# A nanobody against an MmcQ/YjbR family DNA-binding protein

The target, an MmcQ/YjbR family protein from Alphaproteobacteria: MTAPDLSPAFAKARKAAAGLRQVEESTWYGTPALKVGGKGFMRVKDAETLVLMCPLEEKELLIEAAPEIYFETDHYKGWAAILVRAARITDAELARRLEVAWRLKAPRRLLKDR

The starting nanobody: QVQLVESGGGLVQAGGSLRLSCAASGSDSKINVAGWYRQAPGKERELVAAIKAESGTTYYADSVKGRFTISRDNAKNTVYLQMNSLKPEDTAVYYCAALFPELPGLYWGQGTQVTVSS

A model of the two together, with the target as the first chain:
Amino acid sequence: MTAPDLSPAFAKARKAAAGLRQVEESTWYGTPALKVGGKGFMRVKDAETLVLMCPLEEKELLIEAAPEIYFETDHYKGWAAILVRAARITDAELARRLEVAWRLKAPRRLLKDR
Amino acid sequence: QVQLVESGGGLVQAGGSLRLSCAASGSDSKINVAGWYRQAPGKERELVAAIKAESGTTYYADSVKGRFTISRDNAKNTVYLQMNSLKPEDTAVYYCAALFPELPGLYWGQGTQVTVSS
């Protein structure tokens, strides 16, 4: 009757993003996503996996130091996006990762604000 | 207000050793994960070694395995890179980078020059 429920993974991301300004809930590649200024910075890939925008050097460090949380597949190699195991990341760490992702996509005026 | 301050670079003959230090200061925040990167002239910056401060788990690039050792002193909020058996191809600016659990993003030091003469 129904497709796999992505609502719990998205709810975790939405809660962790609550302190970010001008966040719009949307879809991206057919799954729930968060955008700022029309640009996506996070989406739910599946019930267990989030995709977050992430600088390449930071992505490399995270995957090597904490592979139980962070990974990539061949599709994402060379892209400034990192895959996150939603059940393994704490809410606090997810909030910090979402802030980084948001800052990568946010209009400059929002980056200057308090 | 967190700052990463590198030290220990310099000029050394091939086969020699240097020890780099990277101290985090300006906040109560403790290093969660740290890495040493290097950038040689005309090349892209590359990750050389990484350490997870709590567990001590390490990573090394193939080019430095067996010669370089990353370590940390959590009480001093400091990460070290012991570089042994240095080669001219290790000549680069070495940068410390770190993640902190209470702060977003990767923090970078200013870089320290390592020059290995043949």
């Amino acid at each position: 009757m129904t497709a796999p429920d992505l609502s719990p993974a998205f709810a975790k991301a939405r809660k962790a993003a609550a302190g970010l300004r001008q966040v719009e809930e949307s879809t991206w590649y057919g799954t729930p996503a968060l955008k700022v200024g029309g640009k996506g910075f996070m989406r739910v890939k599946d019930a267990e996996t989030l995709v977050l925008m992430c600088p390449l050097e930071e992505k490399e460090l995270l995957i090597e130091a904490a592979p139980e949380i962070y990974f990539e597949t061949d599709h994402y190699k060379g892209w400034a996006a990192i895959l996150v195991r939603a059940a393994r990341i704490t809410d606090a760490e997810l909030a910090r990762r979402l802030e980084v992702a948001w800052r990568l996509k946010a209009p400059r005026r929002l980056l200057k604000d308090r | 207000q967190v700052q990463l301050v590198e030290s220990g670079g310099g000029l050394v003959q091939a086969g020699g050793s240097l020890r780099l230090s990277c101290a985090a200061s300006g906040s109560d925040s403790k290093i969660n994960v740290a890495g040493w990167y290097r950038q040689a002239p005309g090349k892209e910056r590359e990750l050389v070694a990484a350490i997870k401060a709590e567990s001590g788990t390490t990573y090394y690039a193939d080019s430095v395995k067996g010669r370089f050792t990353i370590s940390r002193d959590n009480a001093k909020n400091t990460v070290y890179l012991q570089m042994n058996s240095l080669k001219p191809e290790d000549t680069a600016v070495y940068y410390c980078a770190a993640l902190f659990p209470e702060l977003p993003g990767l923090y970078w030091g200013q870089g320290t020059q390592v020059t290995v003469s043949s």

The site centers on a target helix where Leu61, Leu62 and Ala65 form a hydrophobic patch, edged by Glu57, Glu58, Glu60 and Glu64. The nanobody covers it with both CDR and framework residues, while CDR3 also reaches a second helical stretch at target Arg96 and Glu99. Numbering is sequential along each chain and follows no antibody scheme. All structures and binding effects here are computed, not measured.

## CDR3 and the surface over Leu61

Step 1 pairs P101R with L106M in CDR3 and is predicted to boost binding greatly. Met106 gives up the leucine's backbone hydrogen bond to target Glu58 but spreads across Glu57, Glu58 and Leu61. Arg101 only grazes target Arg96, to which the proline's backbone was hydrogen-bonded. Elsewhere, binder Asn32 gains a hydrogen bond to target Glu93, while binder Tyr37, Leu47 and Lys52 let go of target Glu57, Leu61 and Glu68, respectively. Neither swap can take sole credit, and both enter the incumbent, the best design so far.

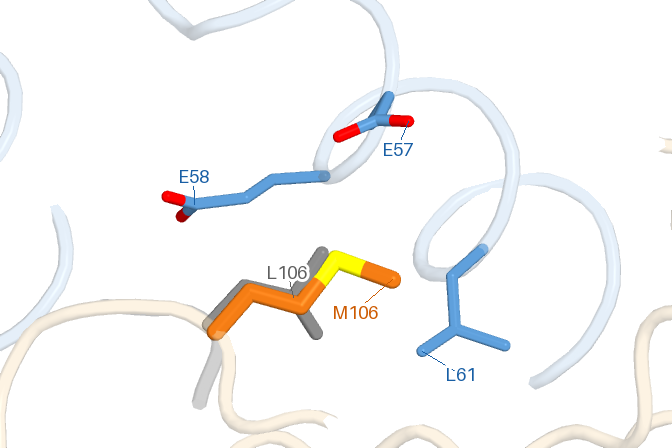
L106M beside target Glu57, Glu58 and Leu61, with the old side chain gray, the new one orange and target residues blue. Throughout, dashed lines are the polar contacts of just the one model drawn; the text goes by what most predictions agree on, which may be fewer bonds.

In step 2, V33R and Y59D sharply reduce predicted binding, leaving no reliable model of the complex. In the incumbent, CDR1's Val33 rests on target Leu61 and Ala65, and CDR2's Tyr59 lies against target Glu64. A bulky charge on the hydrophobic patch and an aspartate beside a glutamate are both plausible liabilities.

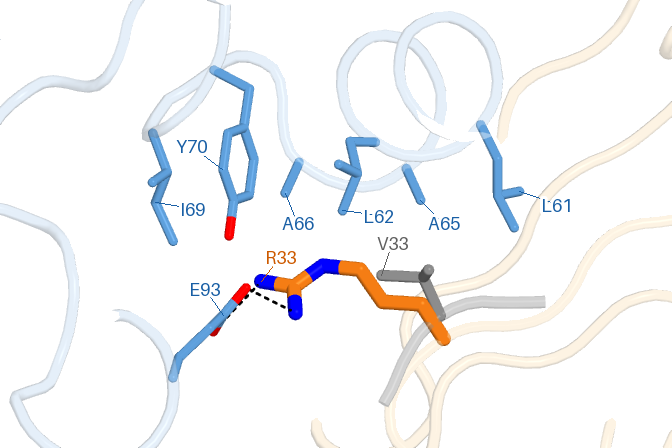
V33R with target residues including Leu61, Leu62, Ala65 and Glu93.

Step 3, G35N alone, is computed to be highly unfavorable. This CDR1 glycine just brushes target Leu61, and with asparagine the nanobody cannot be placed with confidence. There is probably little room here for a polar side chain.

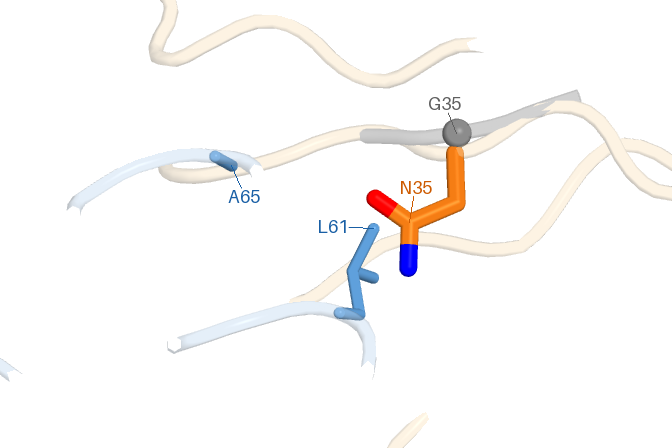
G35N laid onto the earlier pose, near target Leu61 and Ala65.

The CDR3 swaps of step 4, F100R and G105L, are predicted to weaken binding severely. Binder Phe100 has no lasting target contact and Gly105 only skims target Glu58 and Val100, yet the variant finds no dependable binding mode. Lost contacts hardly explain this; the loop's own shape may be disturbed.

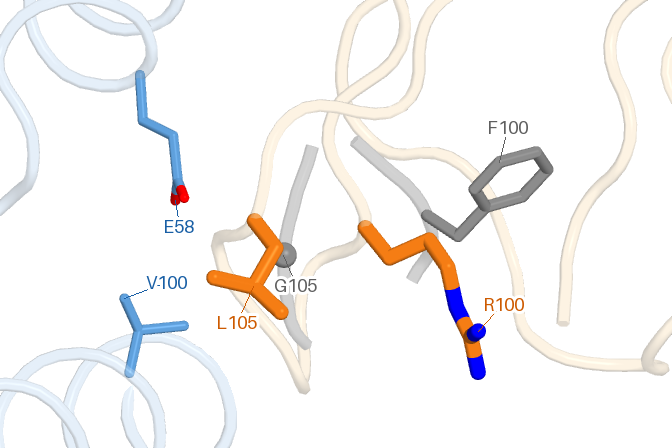
G105L and F100R overlaid on the earlier pose, with target Glu58 and Val100.

With L99F and G105P in step 5, predicted binding is reduced. CDR3's Phe99 covers the same target residues as the leucine, Glu58, Leu61 and Leu62, and Pro105 stays peripheral. However, binder Asn32 and Lys52 both release target Glu93, the lysine turning to Ala65 and Glu68. The pair may shift how the nanobody sits.

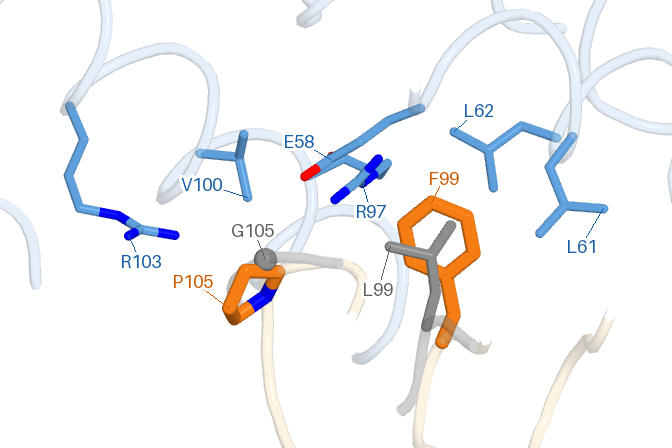
L99F and G105P among target residues including Glu58, Leu61, Leu62 and Val100.

Step 6 makes the single swap R101S, which is predicted to diminish binding. Serine recovers the backbone hydrogen bond to target Arg96, but binder Asn32 loses target Glu93 and binder Ala50 leaves target Ala65. Arginine thus seems to help despite scant direct contact, perhaps through loop conformation or attraction to a largely acidic site.

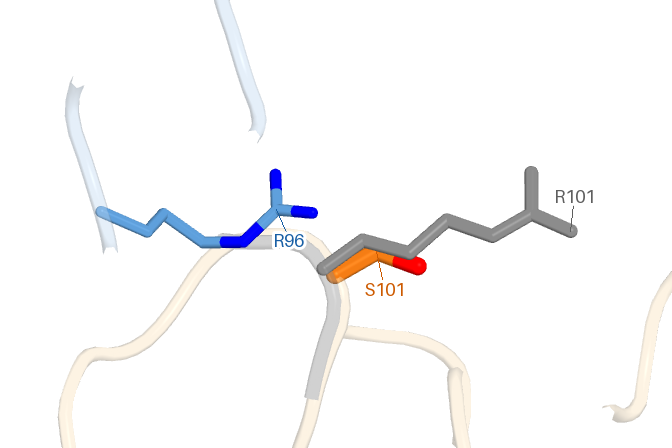
R101S next to target Arg96.

In step 7, L99N and P104H are computed to be strongly unfavorable, and the nanobody adopts a different pose. Asn99 hydrogen-bonds to target Glu64 instead of covering Glu58, Leu61 and Leu62, and His104 loses the proline's contact with target Glu99. Both positions become more polar, so lost nonpolar packing is a likely cause.

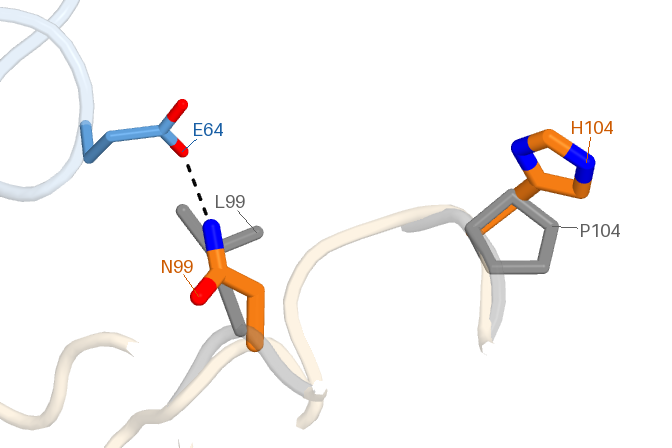
L99N and P104H with target Glu64, the old binder laid onto the new pose.

Predicted binding falls steeply with M106V in step 8. The methionine stretches over target Glu57, Glu58 and Leu61, whereas the valine variant yields no trustworthy pose. Valine, short and branched next to the backbone, presumably cannot reach that surface.

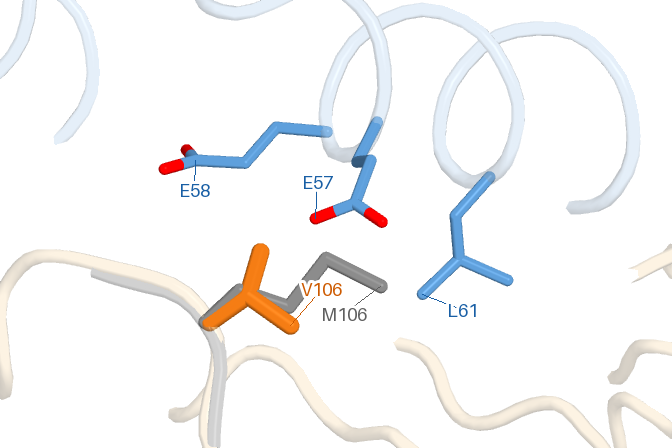
M106V superimposed on the earlier pose, facing target Glu57, Glu58 and Leu61.

## CDR3 beside the second helix

Step 9, P104I, is predicted to strengthen binding. Where proline meets only target Glu99, isoleucine nestles among Arg96, Glu99, Val100 and Arg103, and the backbone of binder Arg101 gains a hydrogen bond to Arg96. Long charged side chains have hydrocarbon stems, which together with the valine probably offer a good nonpolar seat. Ile104 joins the incumbent.

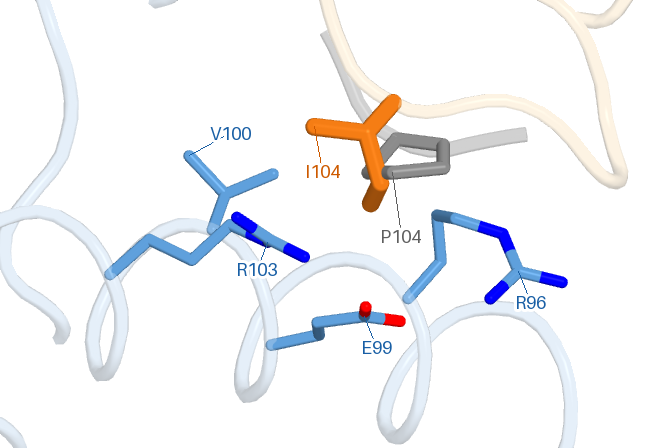
P104I with target Arg96, Glu99, Val100 and Arg103.

G105P on its own, in step 10, leaves predicted binding essentially unchanged. Either residue merely grazes target Glu58, and glycine stays. This points to Phe99 as the trouble in step 5, although neighboring position 104 has changed since then.

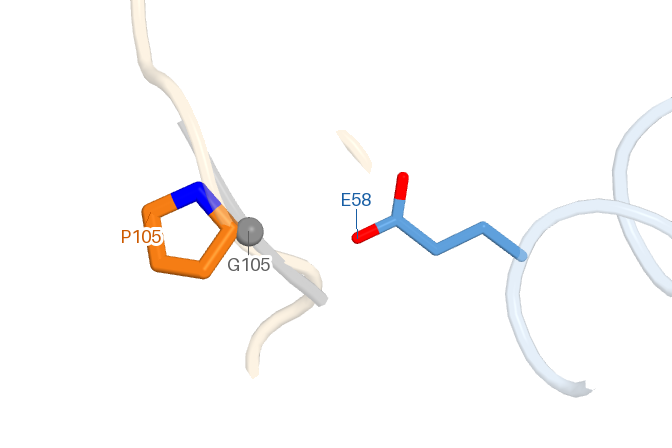
G105P near target Glu58.

Step 11, I104F, is computed to be about neutral. The ring meets the same target residues, Arg96, Glu99, Val100 and Arg103, with minor repacking over Leu61 and Leu62. This seat appears to accept aliphatic and aromatic side chains alike, and the incumbent keeps isoleucine.

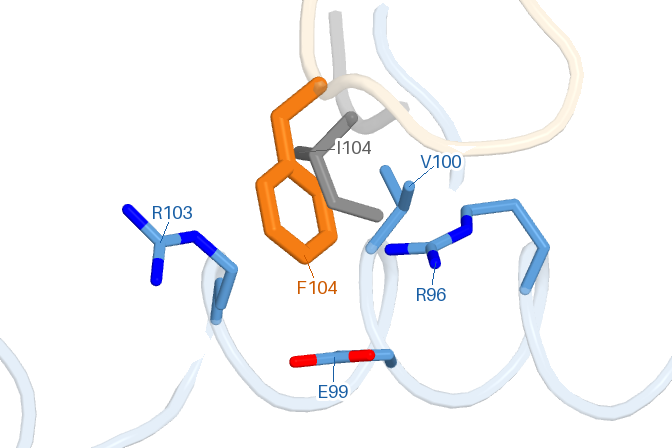
I104F against target Arg96, Glu99, Val100 and Arg103.

## CDR2 and its neighbors around Ala65

Step 12 combines A34F in CDR1 with A50T in CDR2, and predicted binding is greatly reduced. Phe34 loses the alanine's faint contact with target Leu61. Thr50 trades packing against target Glu64 and Ala65 for contact with Leu61 and a hydrogen bond to Glu64. Meanwhile binder Asn32 and Lys52 lose target Glu93, and Ile104 comes off target Val100. Added bulk at either position may displace the nanobody at a cost the new bond cannot repay.

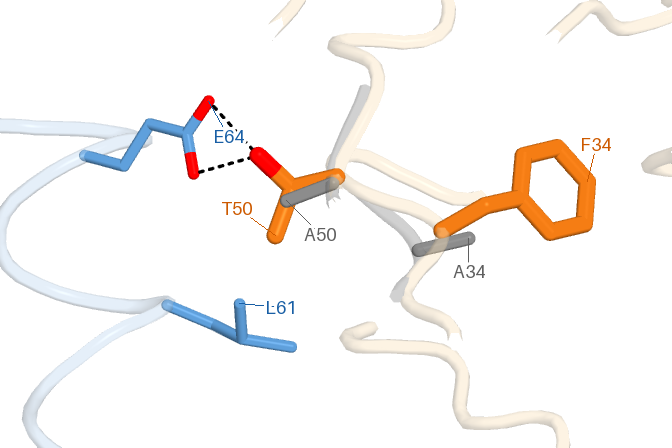
A50T and A34F with target Leu61 and Glu64, the old binder laid onto the new pose.

I51T, in step 13, makes no appreciable difference to predicted binding. Either CDR2 residue only brushes target Ala65, and packing gained by binder Lys52 and Thr57 may offset that lost by Val33 and Ile104. The swap is not kept.

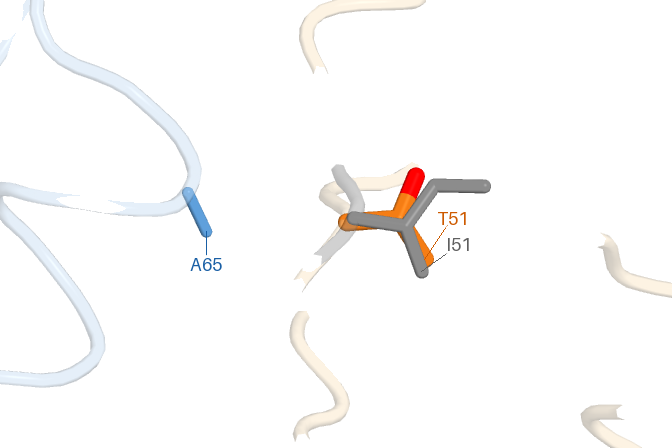
I51T beside target Ala65.

In step 14, K52R and L99I together improve predicted binding. CDR2's Arg52 preserves the salt bridge to target Glu93 and adds packing against Ala66, in the loop after the central helix. Ile99 retains target Glu58, Leu61 and Leu62, while Ile104 slips off target Arg96. Arginine's broader reach is an appealing explanation, but a better fit of isoleucine could also contribute. Both swaps are carried forward.

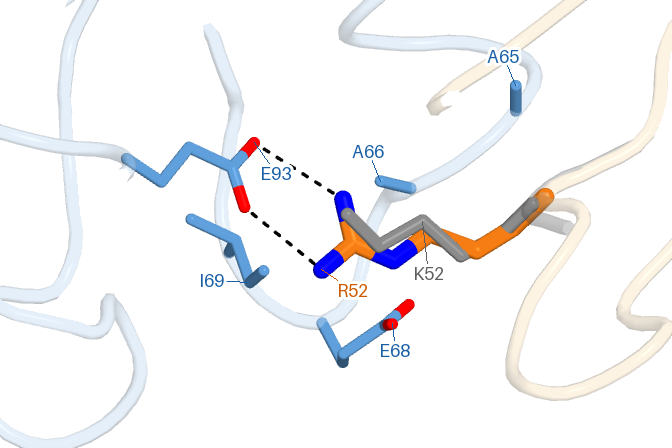
K52R with target Ala65, Ala66, Glu68, Ile69 and Glu93.

Step 15 brings A34T and the reversion R52K, a pair predicted to weaken binding. Lys52 still bridges to target Glu93 and touches Ala66, even adding Ile69, while Thr34, like alanine, scarcely meets target Leu61. The contacts do not explain the decline, and the incumbent stands.

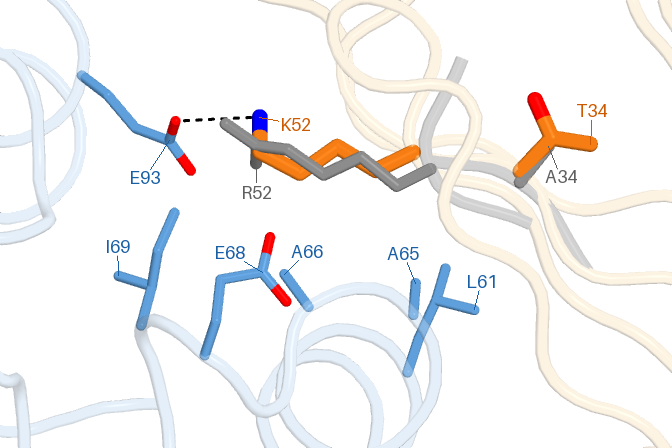
R52K and A34T with target residues including Leu61, Ala66, Ile69 and Glu93.

## The rim and center of the patch

Predicted binding holds steady with E102D in step 16. Both acids make only glancing contact from CDR3 with target Arg96, so their length probably matters little. Glu102 remains.

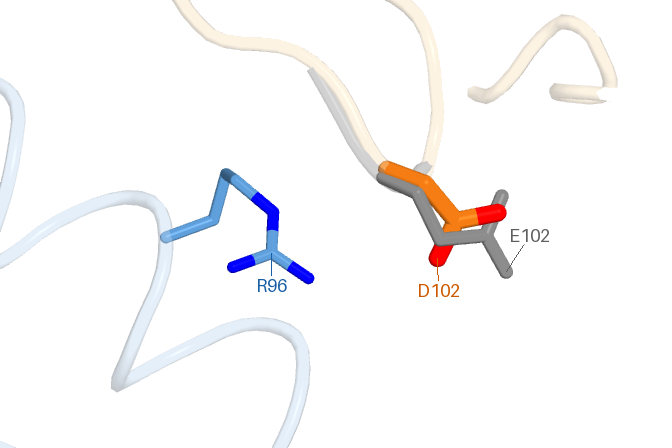
E102D near target Arg96.

Step 17, G56D with M106L, is computed to be roughly neutral and is not adopted. CDR2 position 56 makes no persistent target contact either way. Leu106 keeps target Glu57 and Glu58 but not Leu61. Unless the aspartate masks a loss, leucine serves about as well as methionine, which suggests that P101R mattered more in step 1.

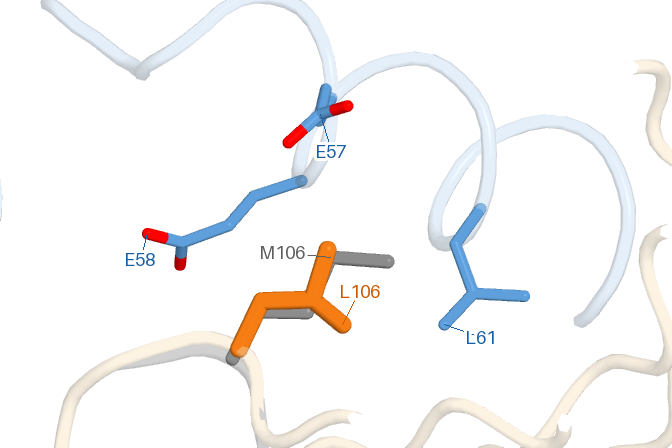
M106L with target Glu57, Glu58 and Leu61.

V33I and G105S, in step 18, are predicted to diminish binding. Ile33 adds target Leu62 to the valine's Leu61 and Ala65, but Ser105 loses the glycine's light contacts, and binder Arg52 leaves target Ala66. Crowding at the center or a change in the CDR3 backbone could be responsible.

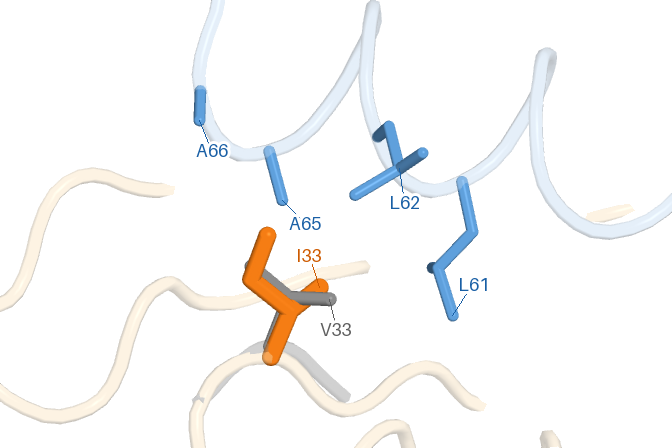
V33I with target Leu61, Leu62, Ala65 and Ala66.

## The interface as a whole

The best design is the incumbent from step 14, carrying K52R, L99I, P101R, P104I and L106M. Its predicted binding is greatly improved over the start, and its interface is modelled with confidence.

Its sequence: QVQLVESGGGLVQAGGSLRLSCAASGSDSKINVAGWYRQAPGKERELVAAIRAESGTTYYADSVKGRFTISRDNAKNTVYLQMNSLKPEDTAVYYCAAIFRELIGMYWGQGTQVTVSS

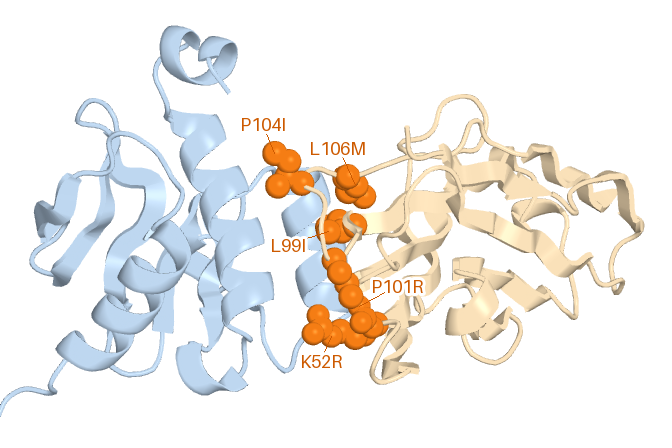
The final complex, with the target pale blue, the binder pale orange and side chains that differ from the start as orange spheres.

The predictions favor a closely fitted nonpolar cover for the central helix. Binder Val33 and an aliphatic residue at 99 lie over target Leu61, Leu62 and Ala65, while methionine, or probably leucine, at 106 reaches target Glu57 and Glu58. A sizable hydrophobic residue at 104, isoleucine or phenylalanine, engages the second helix around target Val100.

Around that core, they favor polar partners for the target's acids: binder Arg45 for Glu57, and Asn32 with a basic residue at 52 for Glu93. Binder Leu47 and Tyr59 pack along the acidic edge, and arginine is preferred to serine at 101. Binder positions 51 and 102 tolerate the swaps tried, and 105 accepts proline.

The clearest things to avoid are asparagine in place of Gly35 and valine at 106. Paired swaps also argue, less directly, against enlarging binder Val33, Ala34 or Ala50, putting an aromatic or polar residue at 99, or placing an acid at 59. Extra contacts alone are a poor guide, since several variants gain some while losing their hold on target Glu93, and each of those is predicted to bind more weakly.